# Fitting a nanobody to a helical chaperone surface

How does a protein grip helices whose oily side chains lie among charged and polar ones? Burying hydrocarbon is favorable, but any polar group that loses its water along the way needs a new partner. Our target, a molecular chaperone from Motilimonas, poses this problem to a 116-residue nanobody.

Target sequence: MKKLFKAASLSLALIAGSFSSVAMAADKIAVVFPNEIFQQMPQKDQIINKLKKEFQPRINEMKSLEKKIKSKQEKEKRDGALMSDKDKTKLSREIQSLVADYQLKLKAFEEDNRRRQAEEQNKMREKVVKAIEAIAKREGYDLVVNGEAAVFAKPSLNISDKVVAEIGKRK

Starting binder: QLQLVESGGGLVQAGGSLRLSCTASGSMKRAGWFRQGPGKEREFVAVIDPLGLNTYYVDSVKGRFTISRDNAKNTLYLQMNSLKSEDTAVYYCAAKDYFPLLEDYWGKGTRVTVSS

This is the structural model for those sequences.
């Protein structure tokens, strides 16, 4: 009687062990929210300041052209009635040339600014991916999903704050 | 980080005129005016390019409203003439700076009320 209970207890332990092994075979999943990570990245202000410094000379050039155009337009308005037809035509052509130059520079600036922002965003995305990989390797995550595409995810699955902290440790 | 402050709103009789101002804490690139009437969605009113050479208006204000700018003062204007009761709204200034982090900057708005 007592020896049979000990054997039954051992069988129950094996069943419990098997059940625990099945539970431990489940994938370890996390979610991240890339927009939240980008907003909290400690490098965000550094990138903003880098782009400001990079583009500031071109902004200064466009502001200088703006002032020059404004000055010549005021001269045309102020002095136009007293100017010869030749001088009026020359001033008008100078204004048109400066406006065309400004518009070309502004278009190029906007294209380059957009490209540079996309390049910096891609670099940040690469840093986010590397940080996620490091966390997943260290903590045993099998899958990390973009939570912005999910209809629902438990808050406990969200590792975005860990990712921000990990990026802050890396230079 | 561009800060925009509107002024010049108030009560005006139909057919009257009002001039709105928007002072920015720094340089504005493309800038414009939007408005929100009672119980309505915010709607576009007018926009002006950085040089002040190209302007665009919603059809309902063409010929009555004039957008302009003074870049030396970082200031945007909306001259509103021949005001109608349907022009009653909160008017918002909006602008991009030269360093867009993909967001427009908005003022808090100024109320315009047009009485009959």

Every structure and outcome here is a computer prediction, and none rests on a binding measurement. Residues are numbered sequentially along each chain, without an antibody numbering scheme. Each round mutates the template, meaning the best design so far.

## 1. Serine in place of Pro100

Does serine in place of Pro100, in the binder's CDR3 loop, weaken the interaction? No, the predicted interaction is essentially unaffected, and the template stays. Serine frees a backbone that proline constrains, but finds no lasting partner on the target. The starting design cannot be placed reliably, so we have no earlier contacts to compare.

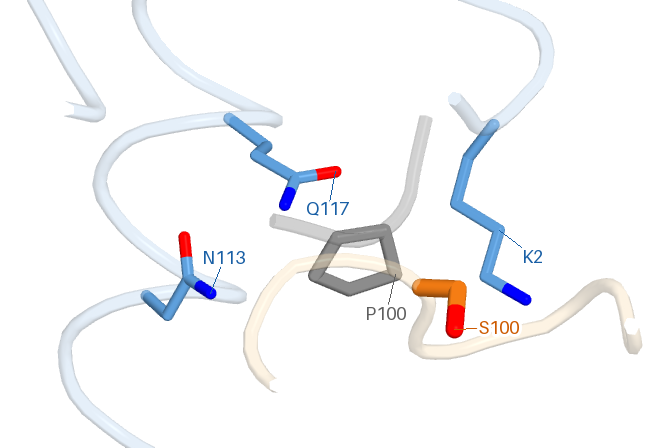
Serine (orange) in place of binder Pro100 (gray), with target Lys2, Asn113 and Gln117 in blue. In every panel, a dashed line is a polar contact in that particular model; the discussion ignores those that don't recur across predictions.

## 2. Phenylalanine in place of Glu103

Is binding preserved with phenylalanine in place of Glu103, late in CDR3? No, predicted binding is reduced, and the mutation is dropped. A carboxylate becomes an oily ring, but neither design settles convincingly on the target, so contacts cannot explain the loss.

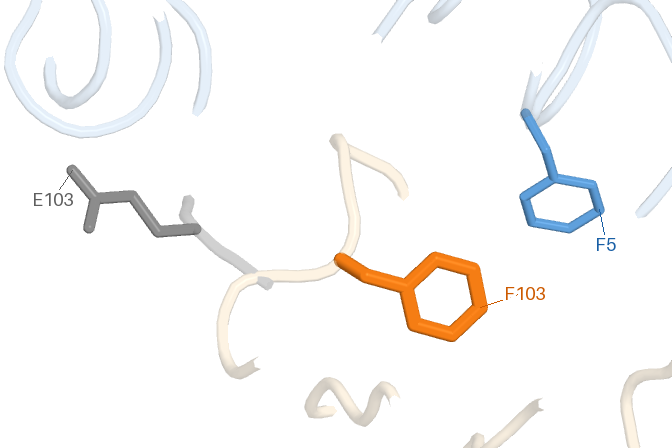
Phenylalanine in place of binder Glu103, with target Phe5 and the old binder laid onto the new pose.

## 3. Phenylalanine in place of Tyr98, tryptophan in place of Phe99

With phenylalanine in place of Tyr98 and tryptophan in place of Phe99, does the nanobody bind less or more avidly? Less avidly, the model says, so we keep neither. One CDR3 ring loses its hydroxyl while its neighbor grows. Without a trustworthy complex or separate tests, we cannot blame either.

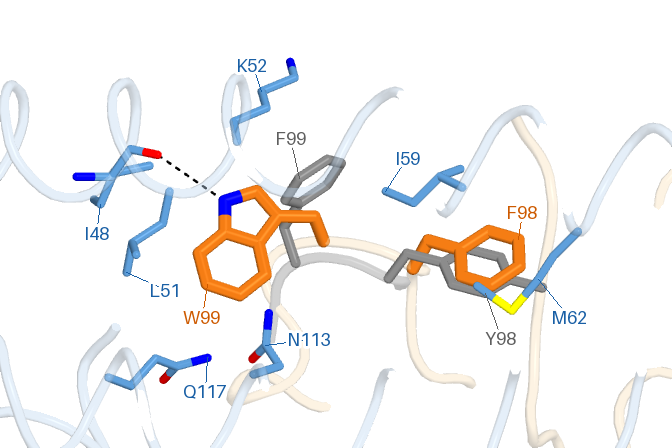
Phenylalanine and tryptophan in place of binder Tyr98 and Phe99, with target residues including Leu51, Ile59 and Met62.

## 4. Methionine in place of Pro50

Does methionine in place of Pro50, in the binder's CDR2, improve binding, or is it a liability? It is a predicted liability, and proline stays. Its rigid ring may help shape the loop, though that is a guess while both complexes remain uncertain.

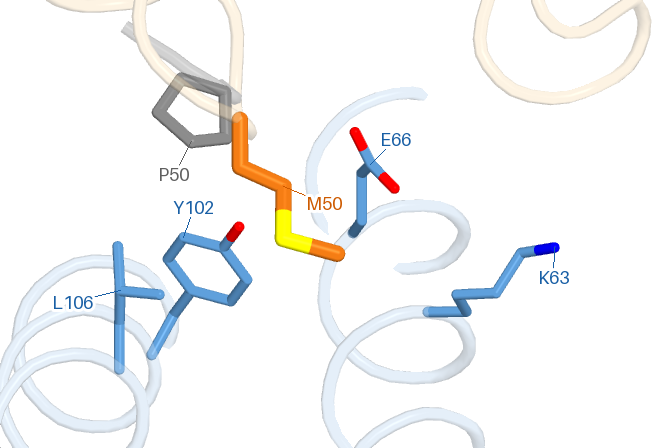
Methionine in place of binder Pro50, with target Lys63, Glu66, Tyr102 and Leu106.

## 5. Methionine in place of Leu53

Does methionine in place of Leu53, also in CDR2, weaken the interaction? No, the modelled interaction tightens, and this becomes the template. The binder now takes a credible position, with Met53 resting against target Val99. Both side chains are hydrophobic, but unbranched methionine may bend around the valine more easily than forked leucine.

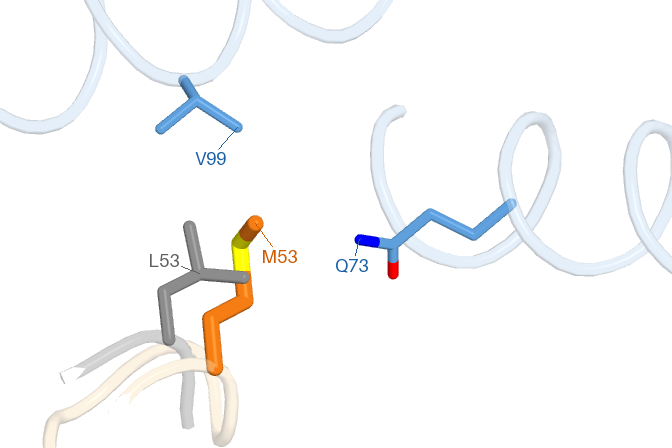
Methionine in place of binder Leu53, with target Gln73 and Val99.

## 6. Glycine in place of Leu102

Is binding preserved with glycine in place of Leu102 in CDR3? Preserved and improved, by prediction, so glycine is carried forward. Leucine only grazes target Gln117, and glycine does likewise. The difference appears next door, where binder Leu101 now leans on that glutamine. Glycine's flexibility may let its neighbor settle in.

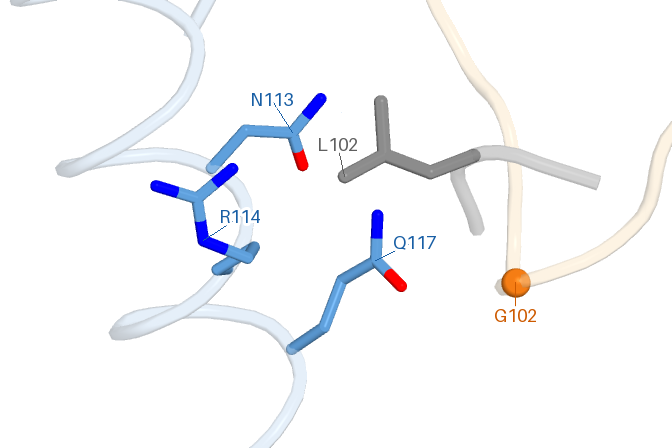
Glycine in place of binder Leu102, with target Asn113, Arg114 and Gln117.

## 7. Phenylalanine in place of Glu103

Can you tell me whether this template binds less or more avidly with phenylalanine in place of Glu103? Far less avidly, as computed, and glutamate stays. Glu103 has no regular partner on the target, yet the variant loses its reliable placement. The contacts do not explain this, though an indirect effect on this version of CDR3 is possible.

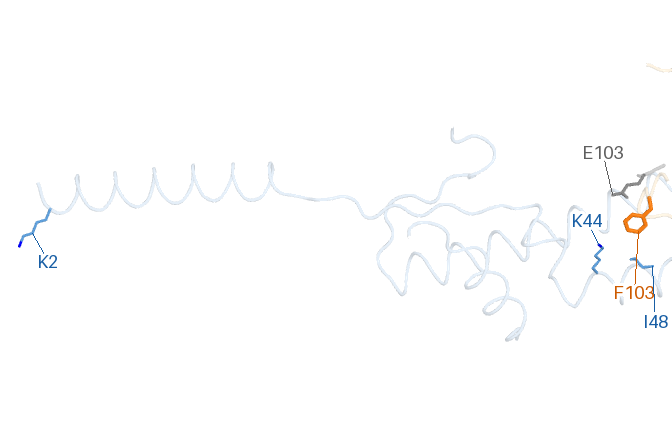
Phenylalanine in place of binder Glu103, with target Lys2, Lys44 and Ile48.

## 8. Phenylalanine in place of Met53

Does phenylalanine in place of binder Met53 help, or is it a liability? It is a severe liability in the model, and we keep methionine. Met53 lies against target Val99, whereas the variant has no dependable docking position. With leucine also inferior here, the spot seems to favor a slim, flexible chain over branching or bulk.

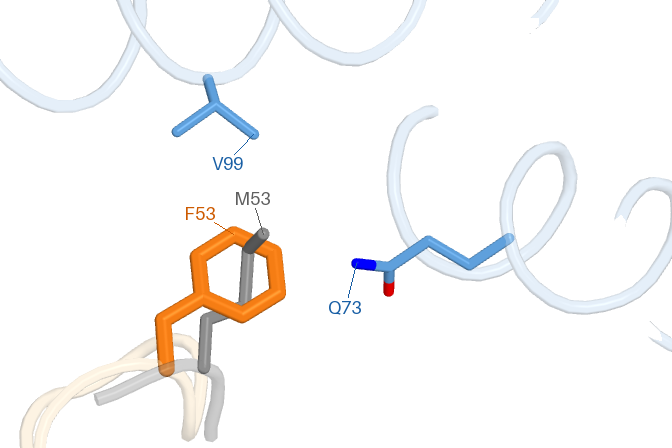
Phenylalanine in place of binder Met53, with target Gln73 and Val99.

## 9. Tyrosine in place of Leu101

Does tyrosine in place of Leu101 in CDR3 weaken the interaction? No, predicted binding hardly changes, and the template stands. Leucine touches target Ile48 and Gln117. The larger ring keeps both and adds target Ile47 and Leu51, while binder Pro100 meets target Asn113. Touching more residues does not by itself make a better design.

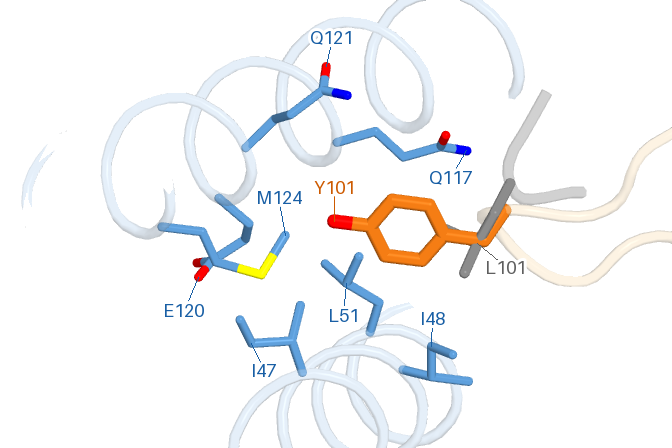
Tyrosine in place of binder Leu101, with target residues including Ile47, Ile48, Leu51 and Gln117.

## 10. Serine in place of Pro100

Is binding preserved when the current template takes serine in place of Pro100? It is predicted to improve, and serine is adopted. Proline's backbone hydrogen bond to target Gln117 disappears, and serine holds no persistent contact. However, binder Tyr98 gains packing against target Leu106, and binder Leu101 against target Arg114. A freer backbone may help these neighbors fit. The same mutation is neutral in round 1, so its value appears to depend on the intervening changes.

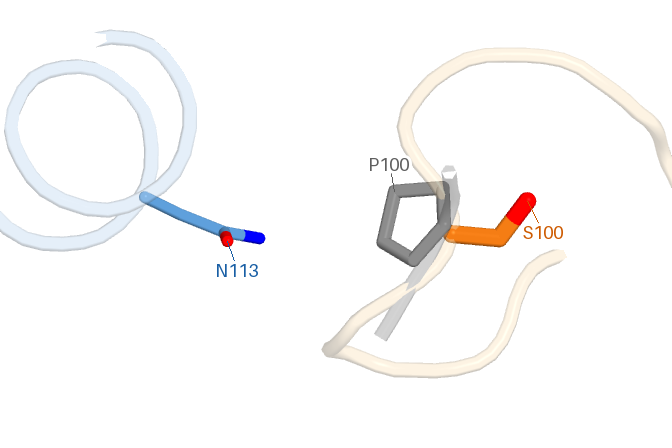
Serine in place of binder Pro100, with target Asn113.

## 11. Aspartate in place of Phe99

Would you expect aspartate in place of Phe99 to make the nanobody bind less or more avidly? Far less avidly, says the prediction, so phenylalanine stays. Its ring nestles against target Leu51, Lys52 and Ile59, and its backbone hydrogen-bonds to target Asn113. With aspartate, no convincing complex forms. A short, charged side chain probably cannot cover this oily patch, and stripping its water is costly.

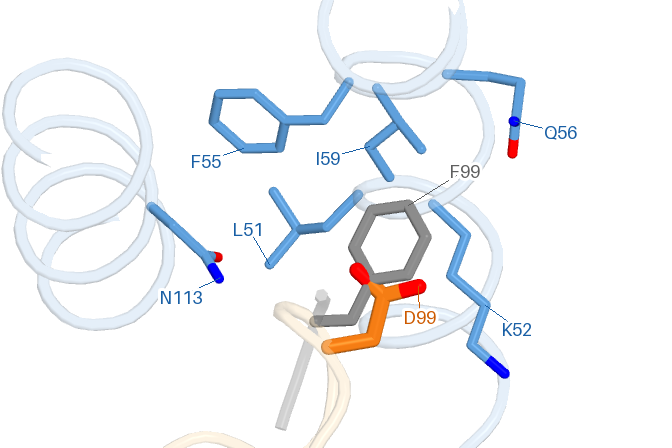
Aspartate in place of binder Phe99, laid onto the earlier pose, with target residues including Leu51, Lys52 and Ile59.

## 12. Proline in place of Gly52, arginine in place of Phe99

Do proline in place of Gly52 and arginine in place of Phe99 improve the binder, or are they a liability? They are a large predicted liability, and both are discarded. Gly52, in CDR2, makes no consistent contact, Phe99 covers the oily patch, and the variant cannot be docked with confidence. Charge at binder position 99 may again be the trouble, but proline could also distort CDR2.

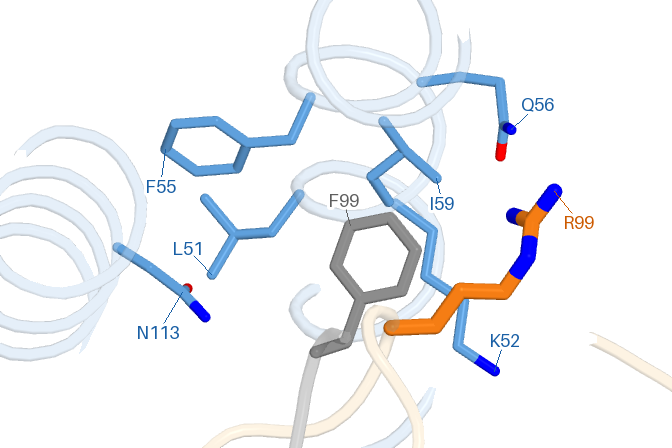
Arginine in place of binder Phe99, laid onto the earlier pose, with target residues including Leu51, Phe55 and Ile59.

## 13. Leucine in place of Phe99, phenylalanine in place of Leu101

Do leucine in place of Phe99 and phenylalanine in place of Leu101 weaken the interaction? No, the computed interaction is about the same, and the template is unchanged. Binder Leu99 still meets target Lys52 and Ile59, but loses target Leu51 and the backbone bond to Asn113. Binder position 101 keeps target Asn113 and Gln117 while losing Arg114. Hydrophobicity may matter more than aromaticity at position 99, although the mutations could be offsetting each other.

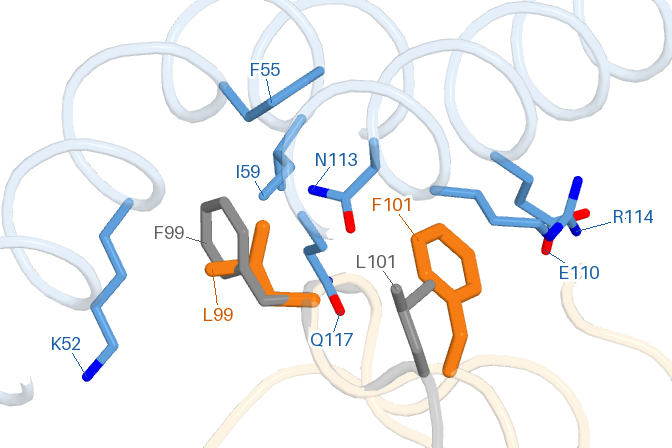
Leucine and phenylalanine in place of binder Phe99 and Leu101, with target residues including Lys52, Ile59, Asn113 and Gln117.

## 14. Arginine in place of Lys96, phenylalanine in place of Glu103

Is binding preserved with arginine in place of Lys96 and phenylalanine in place of Glu103, toward opposite ends of CDR3? Preserved and improved in the model, so both join the template. Lys96 has no stable target partner, whereas Arg96 forms a salt bridge with target Glu110, perhaps through its longer reach and broad charged tip. Binder position 103 stays unengaged.

Other pairings shift too. Binder Lys29 moves its salt bridge from target Glu110 to Glu66, and binder Arg30 takes up Glu110. Target Glu66 gains packing from binder Tyr98 while losing packing from binder Leu51 and a hydrogen bond from binder Asn71. Arginine is the tempting explanation, since Phe103 alone sets back earlier templates, but it is never tested alone, so the credit belongs to the pair.

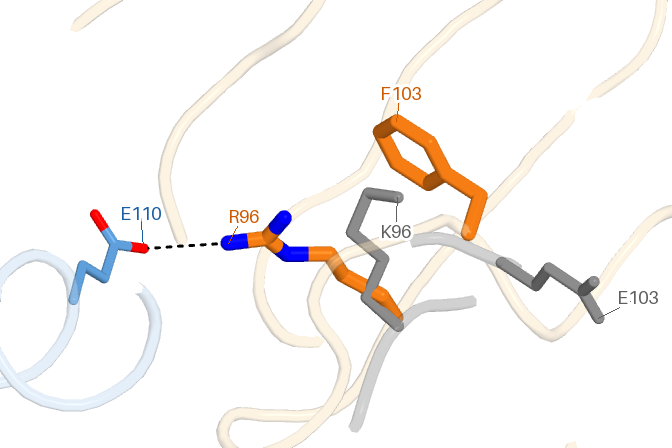
Arginine and phenylalanine in place of binder Lys96 and Glu103, with target Glu110.

## 15. Serine in place of Met53, methionine in place of Tyr98

With serine in place of Met53 and methionine in place of Tyr98, does the nanobody bind less or more avidly? Far less avidly, by prediction, and neither is kept. Binder Met53 touches target Val99. Binder Tyr98 lies among target Ile59, Met62, Glu66, Tyr102, Leu106 and Phe109, hydrogen-bonding to Glu66 and Tyr102. The variant has no well-defined placement. Serine offers little hydrocarbon, and methionine lacks tyrosine's ring and hydroxyl, so either or both could be responsible.

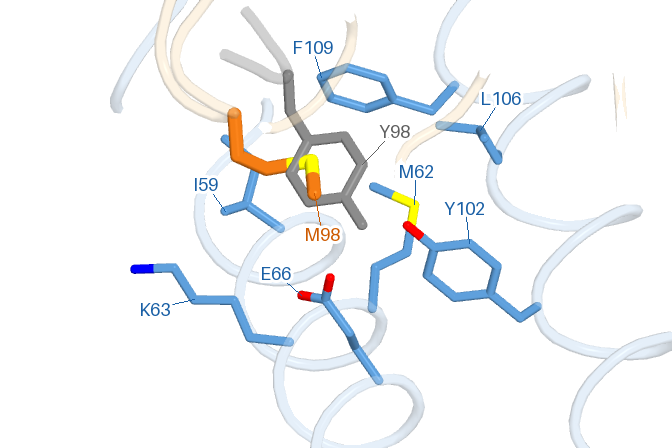
Methionine in place of binder Tyr98, with target residues including Met62, Glu66, Tyr102 and Phe109.

## What does this target want?

The best design is the template from round 14, carrying Met53, Arg96, Ser100, Gly102 and Phe103. It is predicted to bind far better than the start, with moderate confidence in the modelled interface.

Final binder: QLQLVESGGGLVQAGGSLRLSCTASGSMKRAGWFRQGPGKEREFVAVIDPLGMNTYYVDSVKGRFTISRDNAKNTLYLQMNSLKSEDTAVYYCAARDYFSLGFDYWGKGTRVTVSS

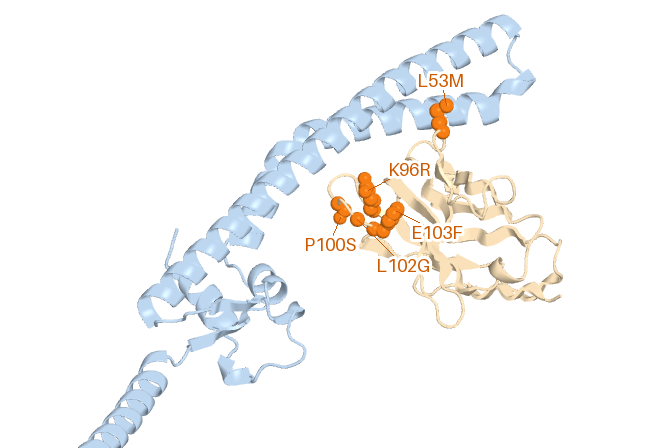
The final complex, with the target pale blue, the binder pale orange and side chains that differ from the start as orange spheres.

The predictions favor a hydrophobic center in CDR3. Binder Tyr98 supplies a ring that can both pack and hydrogen-bond. Binder Phe99 covers target Leu51, Lys52, Phe55 and Gln117, with backbone bonds to Asn113 and Gln117. Binder Leu101 rests on target Arg114 and Gln117, and the variants with rings there offer no gain.

CDR2 extends the oily surface. Binder Pro50 meets target Tyr102 and Leu106, binder Leu51 meets target Ile69, Val99 and Tyr102, and flexible binder Met53 suits target Val99. Around these, binder Asp49 hydrogen-bonds to target Gln103, and the binder's positive Lys29, Arg30 and Arg96 answer target Glu66 and Glu110.

The predictions also favor small residues at binder positions 100 and 102, apparently for their neighbors' sake. They argue against charge at 99, branching or a ring at 53, methionine at 50, and Phe103 without Arg96. Both variants that replace Tyr98 fare worse, though each carries a second mutation, so tyrosine remains the prudent choice.